Mutating a nanobody against Steinernema dynein light chain

The target was dynein light chain from Steinernema: MADAHMSIVKSTLTPTQKSFAIQCASESLEMYANNKSQLYKRIAREFNDKFGSGWQCCSDSDVECDEAICLKMDSTNIVIFKRKK

The starting nanobody, numbered sequentially along the chain like the target, was: QVQLVESGGGSVQPGESLRLSCQASGRGPLPHSMAWYRQAPGKQRELVARIFALGRIKYGDSAWGRFTISRDNTRNTVYLQMTSLNVEDTAVYYCNGDFFDLGPDLSLRRYWGRGTQVTVSS

Co-folded model of the target and the binder:
Amino acid sequence: MADAHMSIVKSTLTPTQKSFAIQCASESLEMYANNKSQLYKRIAREFNDKFGSGWQCCSDSDVECDEAICLKMDSTNIVIFKRKK
Amino acid sequence: QVQLVESGGGSVQPGESLRLSCQASGRGPLPHSMAWYRQAPGKQRELVARIFALGRIKYGDSAWGRFTISRDNTRNTVYLQMTSLNVEDTAVYYCNGDFFDLGPDLSLRRYWGRGTQVTVSS
């Protein structure tokens, strides 16, 4: 079971936010590997609970935001970002 | 690298309880999860319980209603509280820890302890 790889494509988040994103994405993928809607909802909910409102999660790696991280695991993109004001 | 050390195993009579401990030590990896597995003679190793870094818990079939996994983050220690033990719970119990290597390519690494024997007999 050591075949899982996750890479950080880009990030402007703080070290604490980055670590939480890695942990949250990995756990959520194990829960919802076959349900993208629930996957992204879970990640966004965890981020909003931890860091305050305004966080979203989707698959679109072209999102332009001041605060974002883009993670990739296999063929799945996970972009966690905060809306612009 | 991570080292996992189990303790708390021993011999008990049916109906009694035991608490296993697993202490993790080592440098700098980011935790994903820690777990207890067990292996009885002649059987495959099976999941007993897993606790994730964010606190979610997953129990294996054998633990339903009788075993509780918990964690003390200040001591990097995971526990398995076993109650209502029966002879079928006799096994070597192994601590497992999954941790991310920090770096540009985050690889999940799986670590195992040496195991602690639990024996339930009348």

Every structure and binding effect described here was inferred by computation, and none was measured.

1. The first candidate carried Asp105→Tyr in the nanobody's CDR3, and predicted binding stayed about level. The aspartate had only grazed Met6, on a strand of the target, and the tyrosine grazed both target Met6 and Ser7. Such light contact apparently gave the ring little to work with, and the starting design remained the parent sequence.

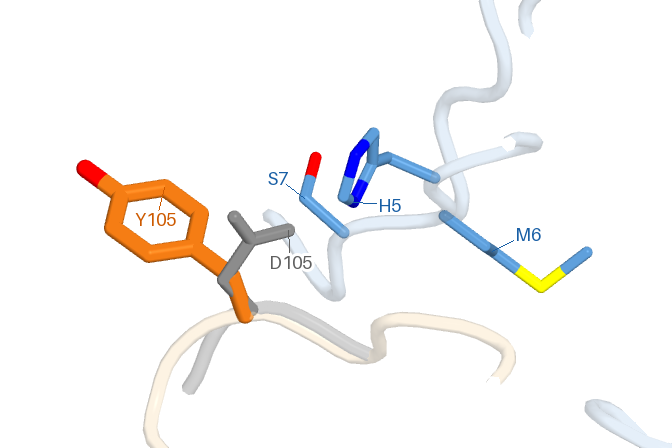
Asp105→Tyr beside target His5, Met6 and Ser7, with the old side chain gray, the new one orange and the target's residues blue. Each close-up shows one of several predicted models, with close polar atoms joined by dashes; the description keeps to bonds found in a majority of the models.

2. Phe52→Gly + Pro104→Arg, in CDR2 and CDR3, made no real difference to the prediction and was not kept. The phenylalanine had rested against Glu27 and Glu30 on a target helix, whereas glycine only brushed Glu27. Neither residue at 104 held a lasting contact. Meanwhile, binder His32 settled against target Ser26 and Glu30, and the backbone of binder Ala53 hydrogen-bonded to target Glu27, perhaps compensating for the missing ring.

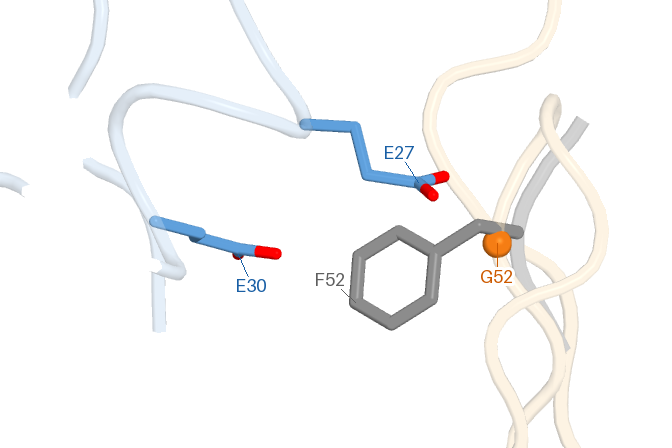
Phe52→Gly with target Glu27 and Glu30.

3. Phe52→Asn + Leu106→Ala gave a large predicted loss and was dropped. The complex could no longer be modelled reliably. In the parent sequence, CDR3's Leu106 had lain against target Met6, Ile8 and Ile22, with a backbone hydrogen bond to Met6. Alanine was probably too short to cover that hydrophobic patch, although the accompanying asparagine could also have been responsible.

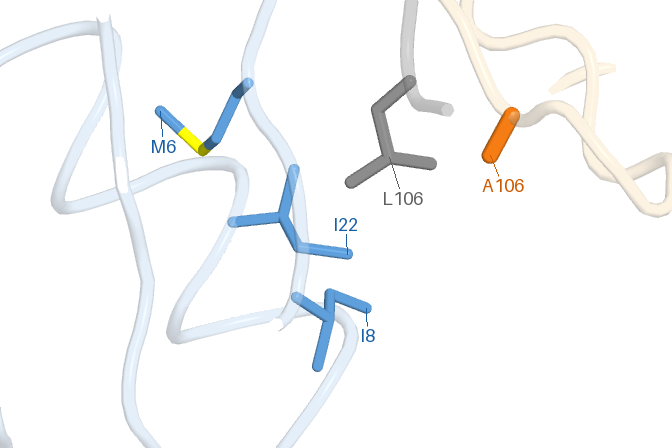
Leu106→Ala, laid onto the parent sequence's pose, with target Met6, Ile8 and Ile22.

4. With Arg110→Ile in CDR3, the nanobody was predicted to bind more weakly, so the arginine stayed. It had made no persistent contact with the target, yet the candidate had no dependable bound arrangement. The contacts did not explain this, though an effect on the loop's shape was possible.

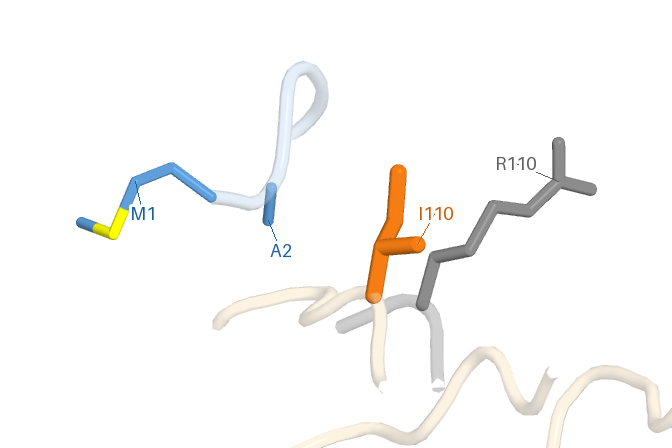
Arg110→Ile with target Met1 and Ala2.

5. Leu30→Trp + Phe52→Ala came out far behind in the prediction and was discarded. CDR1's Leu30 had nestled against Ser19, Ile22 and Gln23 on the target helix, and no convincing placement emerged for the candidate. Since position 52 had accepted glycine in candidate 2, crowding by the bulky tryptophan seemed the likelier cause, but neither mutation was tested alone.

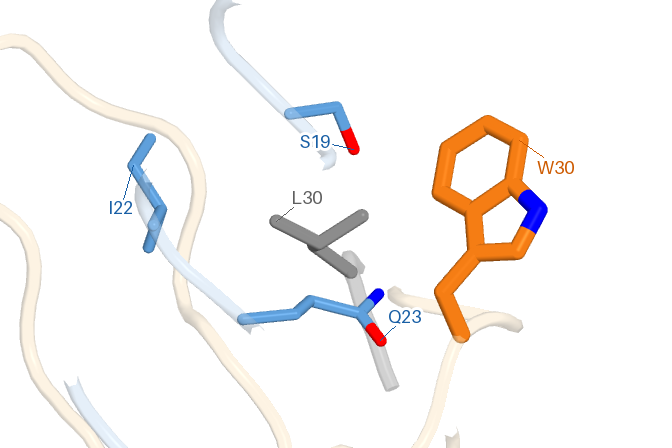
Leu30→Trp with target Ser19, Ile22 and Gln23.

6. Leu106→Tyr was expected neither to help nor to hurt, and the parent sequence stood. Tyrosine kept the backbone bond to target Met6 and covered target Met6, Ile8 and Ile22 as leucine had. The patch therefore seemed to have room for a ring. New contacts elsewhere, from binder Leu54's backbone to target Glu27, binder Asp105 to target His5 and binder Leu108 to target Ala4, brought no net advantage.

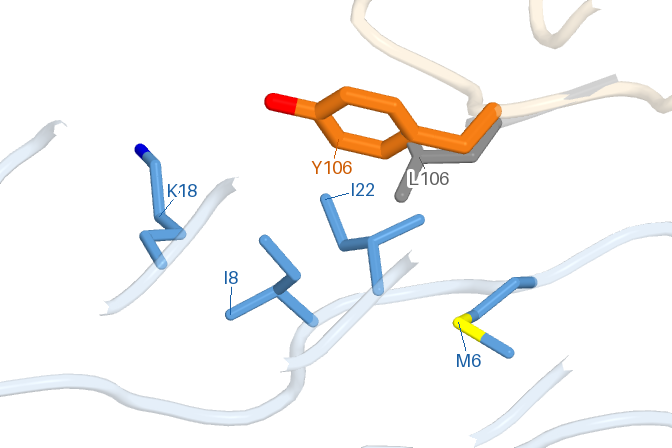
Leu106→Tyr with target Met6, Ile8, Lys18 and Ile22.

7. Phe100→Asn, in CDR3, was predicted to diminish binding sharply and was set aside. The phenylalanine had leaned on Ile22 and Ser26 of the target helix, and with asparagine the modelled complex became uncertain. A small polar amide presumably could not replace a broad nonpolar ring beside the target's isoleucine.

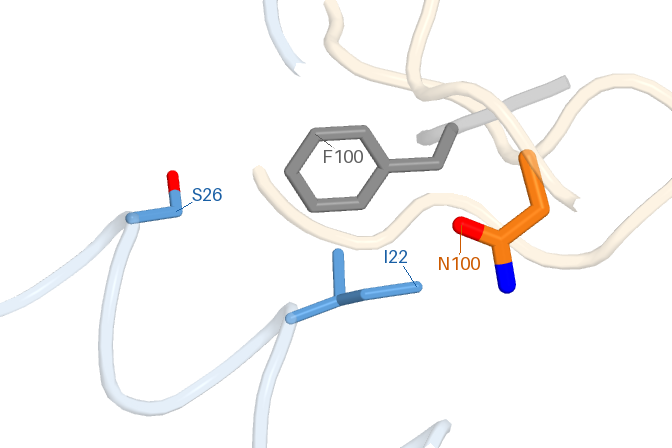
Phe100→Asn with target Ile22 and Ser26.

8. Pro31→Ile, in CDR1, produced a predicted gain and became the parent sequence. Both residues hydrogen-bonded to target Gln23 through the backbone, and the new contact lay elsewhere, between binder Leu108 and target Ala4. The local contacts thus offered no explanation. Proline restricts backbone geometry, so replacing it may have let the loop sit more comfortably.

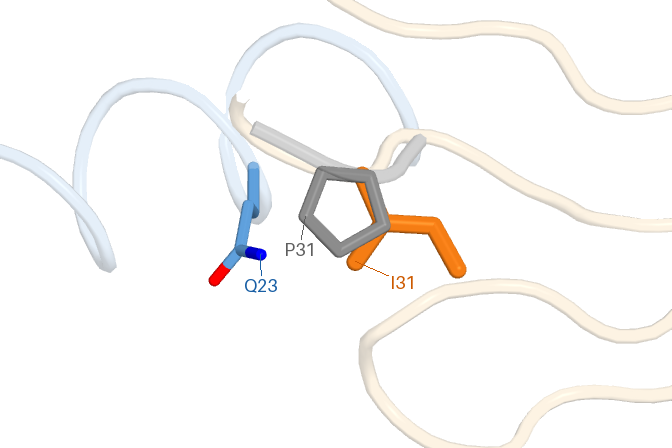
Pro31→Ile with target Gln23.

9. Ser107→Pro, in CDR3, left the prediction essentially unchanged and was not adopted. Serine and proline each skimmed Ala4 and His5, in a loop near the target's N-terminus, while binder Leu106 lost its side-chain contact with target Met6. This marginal position appeared to tolerate a stiffer backbone without profiting from it.

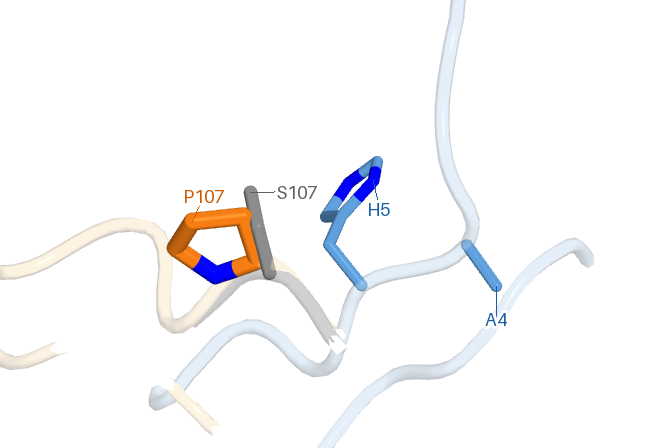
Ser107→Pro with target Ala4 and His5.

10. Asp105→Tyr + Leu106→Val was predicted to bind more tightly, and both mutations entered the parent sequence. Asp105 had by then been resting on target His5, and the tyrosine lay against target Ser7 instead. Valine preserved the backbone bond to target Met6 and the packing with Met6, Ile8 and Ile22. Binder Phe100 now reached target Gln23, while binder Phe52 left target Glu30 and binder Leu108 lost its packing and backbone bond with target Ala4. Both new residues suit extended backbones, so CDR3 may have fitted the target strand better. Tyrosine had been neutral in candidate 1, but valine was never tried alone, so the credit belonged to the pair.

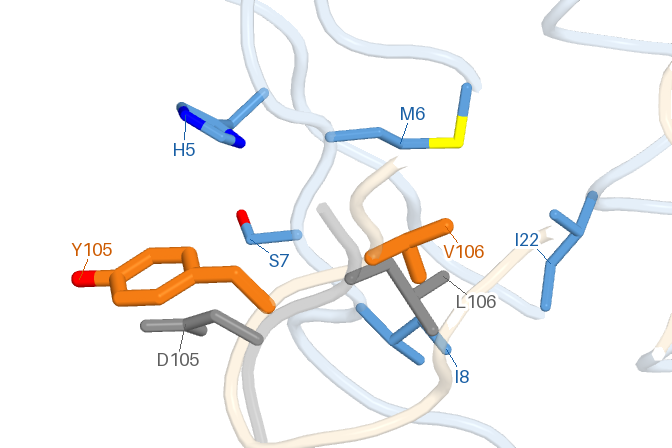
Asp105→Tyr + Leu106→Val with target His5, Met6, Ser7, Ile8 and Ile22.

11. Ile31→Pro + Tyr105→Glu was expected to hurt and was not retained. Proline kept the backbone bond to target Gln23, but glutamate only glanced off target His5, Met6 and Ser7, where tyrosine had sat firmly on Ser7. A new hydrogen bond from binder His32 to target Ser26 did not make up the difference. Undoing candidate 8 and removing the ring could each have contributed.

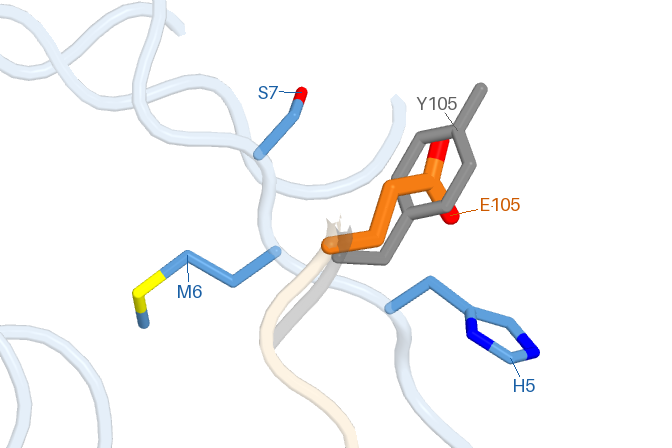
Tyr105→Glu with target His5, Met6 and Ser7.

12. For Phe52→Ser + Phe100→Leu, the result was a predicted loss, and both phenylalanines stayed. Serine replaced packing against target Glu27 with a hydrogen bond. Leucine still met target Gln23 and Ser26 but no longer reached Ile22. Binder His32 gained packing and a hydrogen bond with target Ser26, and binder Leu54 gained contact with target Glu27. The lost hydrophobic contact with target Ile22 was a plausible cause, in line with candidate 7, though the serine could not be excluded.

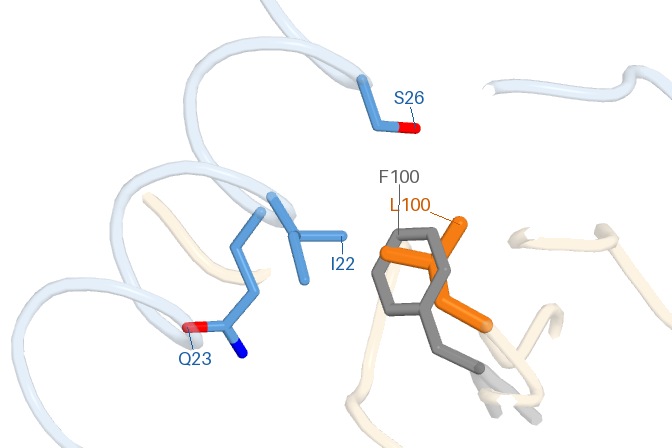
Phe100→Leu with target Ile22, Gln23 and Ser26.

13. Ile31→Met + Leu54→Arg fell far behind in the prediction and went no further. No trustworthy complex was obtained. Ile31 had bonded to target Gln23 through its backbone, while CDR2's Leu54 had sat among target Phe20, Gln23, Cys24 and Glu46, spanning two helices, with a backbone bond to Glu27. A long, charged arginine probably suited this partly hydrophobic site poorly, despite the target's glutamates, but its effect was not separated from the methionine's.

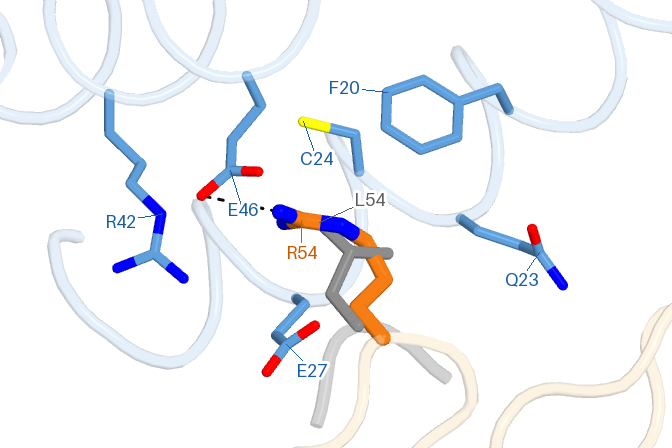
Leu54→Arg with target Phe20, Gln23, Cys24, Glu27, Arg42 and Glu46.

14. Leu54→Ala on its own brought a large predicted loss, so leucine was kept. The nanobody again had no well-defined position on the target. Alanine's methyl group could hardly fill the space that leucine had occupied beside target Phe20 and Cys24. Because this mutation came alone, it pointed directly to Leu54 as an anchor.

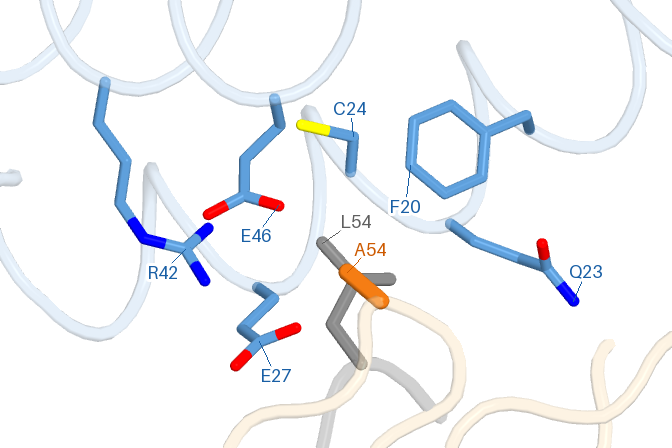
Leu54→Ala with target Phe20, Gln23, Cys24, Glu27, Arg42 and Glu46.

15. Leu108→Gln, in CDR3, was neutral in the prediction, and the parent sequence was unchanged. The leucine no longer had a stable target contact, and glutamine made only faint contact with target Ser26 and Glu30. The position seemed peripheral enough to take either a polar or a nonpolar side chain.

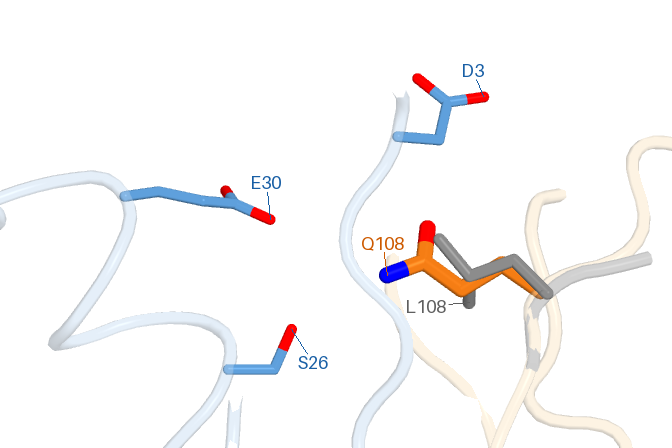
Leu108→Gln with target Asp3, Ser26 and Glu30.

16. Tyr105→Trp came out roughly even in the prediction, and tyrosine remained. Both rings lay against target Ser7, and the larger indole found no additional partner. A small residue on the target strand probably offered little surface beyond what tyrosine already covered.

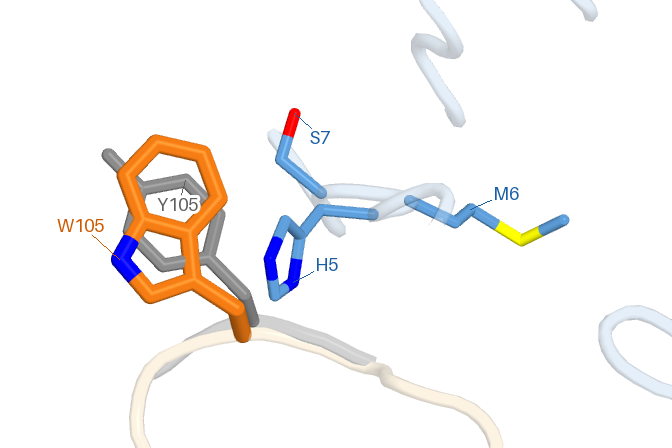
Tyr105→Trp with target His5, Met6 and Ser7.

17. His32→Tyr, in CDR1, was predicted to boost binding and was carried forward as the parent sequence. The histidine had hydrogen-bonded to target Glu30. Tyrosine gave up that bond and lay against target Ser26 and Glu27, while binder Arg56 also came to rest on Glu27. Covering the helix with a larger ring was apparently worth more than a polar bond that had to compete with water.

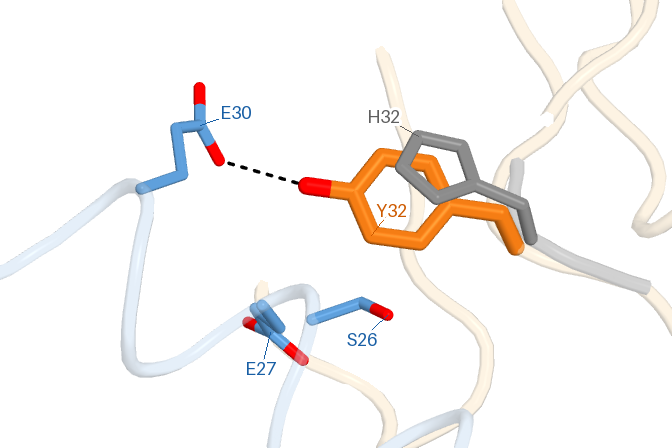
His32→Tyr with target Ser26, Glu27 and Glu30.

18. Phe100→Tyr was predicted to bind much more weakly and was not taken up. The ring still met target Ile22, Gln23 and Ser26, and the tyrosine even added a hydrogen bond to Ser26. However, binder Arg56 lost its packing on target Glu27, and binder Tyr105 lost target Ser7. Accommodating the hydroxyl may have shifted the nanobody at the expense of those contacts, although they only partly accounted for so large a drop.

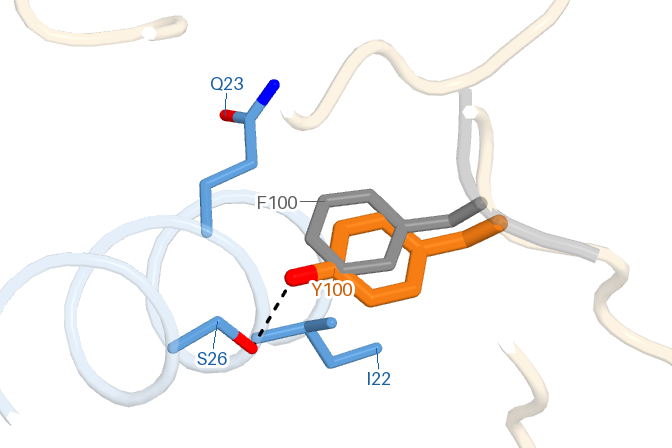
Phe100→Tyr with target Ile22, Gln23 and Ser26.

The best design overall was candidate 17, which carried Pro31→Ile + His32→Tyr + Asp105→Tyr + Leu106→Val. It came out far ahead of the starting nanobody in the prediction, with a confidently modelled interface.

Its sequence was: QVQLVESGGGSVQPGESLRLSCQASGRGPLIYSMAWYRQAPGKQRELVARIFALGRIKYGDSAWGRFTISRDNTRNTVYLQMTSLNVEDTAVYYCNGDFFDLGPYVSLRRYWGRGTQVTVSS

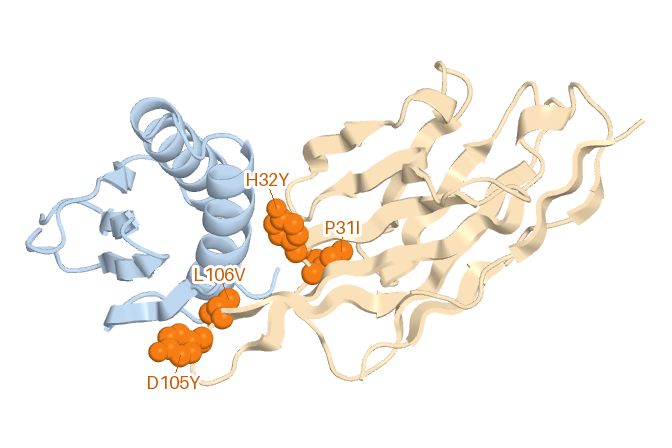
The whole final complex, with the target pale blue, the nanobody pale orange and the side chains that differ from the start as orange spheres.

Against this target, the predictions favored nonpolar anchors of the right size along the helix running through Ser19 to Met31. The clearest were binder Leu54, beside target Phe20 and Cys24, and binder Phe100, over target Ile22, Gln23 and Ser26. In CDR1 they favored isoleucine over proline at 31 and tyrosine over histidine at 32, with Leu30 retained against the same helix. Binder Arg56, never varied, formed salt bridges with target Glu27 and Glu30 in the final model.

Along the target strand, the predictions favored a backbone bond from binder position 106 to target Met6, with a side chain able to cover target Met6, Ile8 and Ile22. Leucine, tyrosine and valine all did so, and valine paired with Tyr105 came out ahead. Binder positions 107 and 108 looked permissive, and 52 and 104 tolerated one joint change.

The predictions argued against shrinking binder Leu54, making position 100 more polar, even by one hydroxyl, and replacing Arg110 with isoleucine. On the weaker evidence of paired mutations, they also discouraged tryptophan at 30, arginine at 54, leucine at 100 and alanine at 106. Above all, they favored well-fitted packing over hydrogen bonds gained at its expense.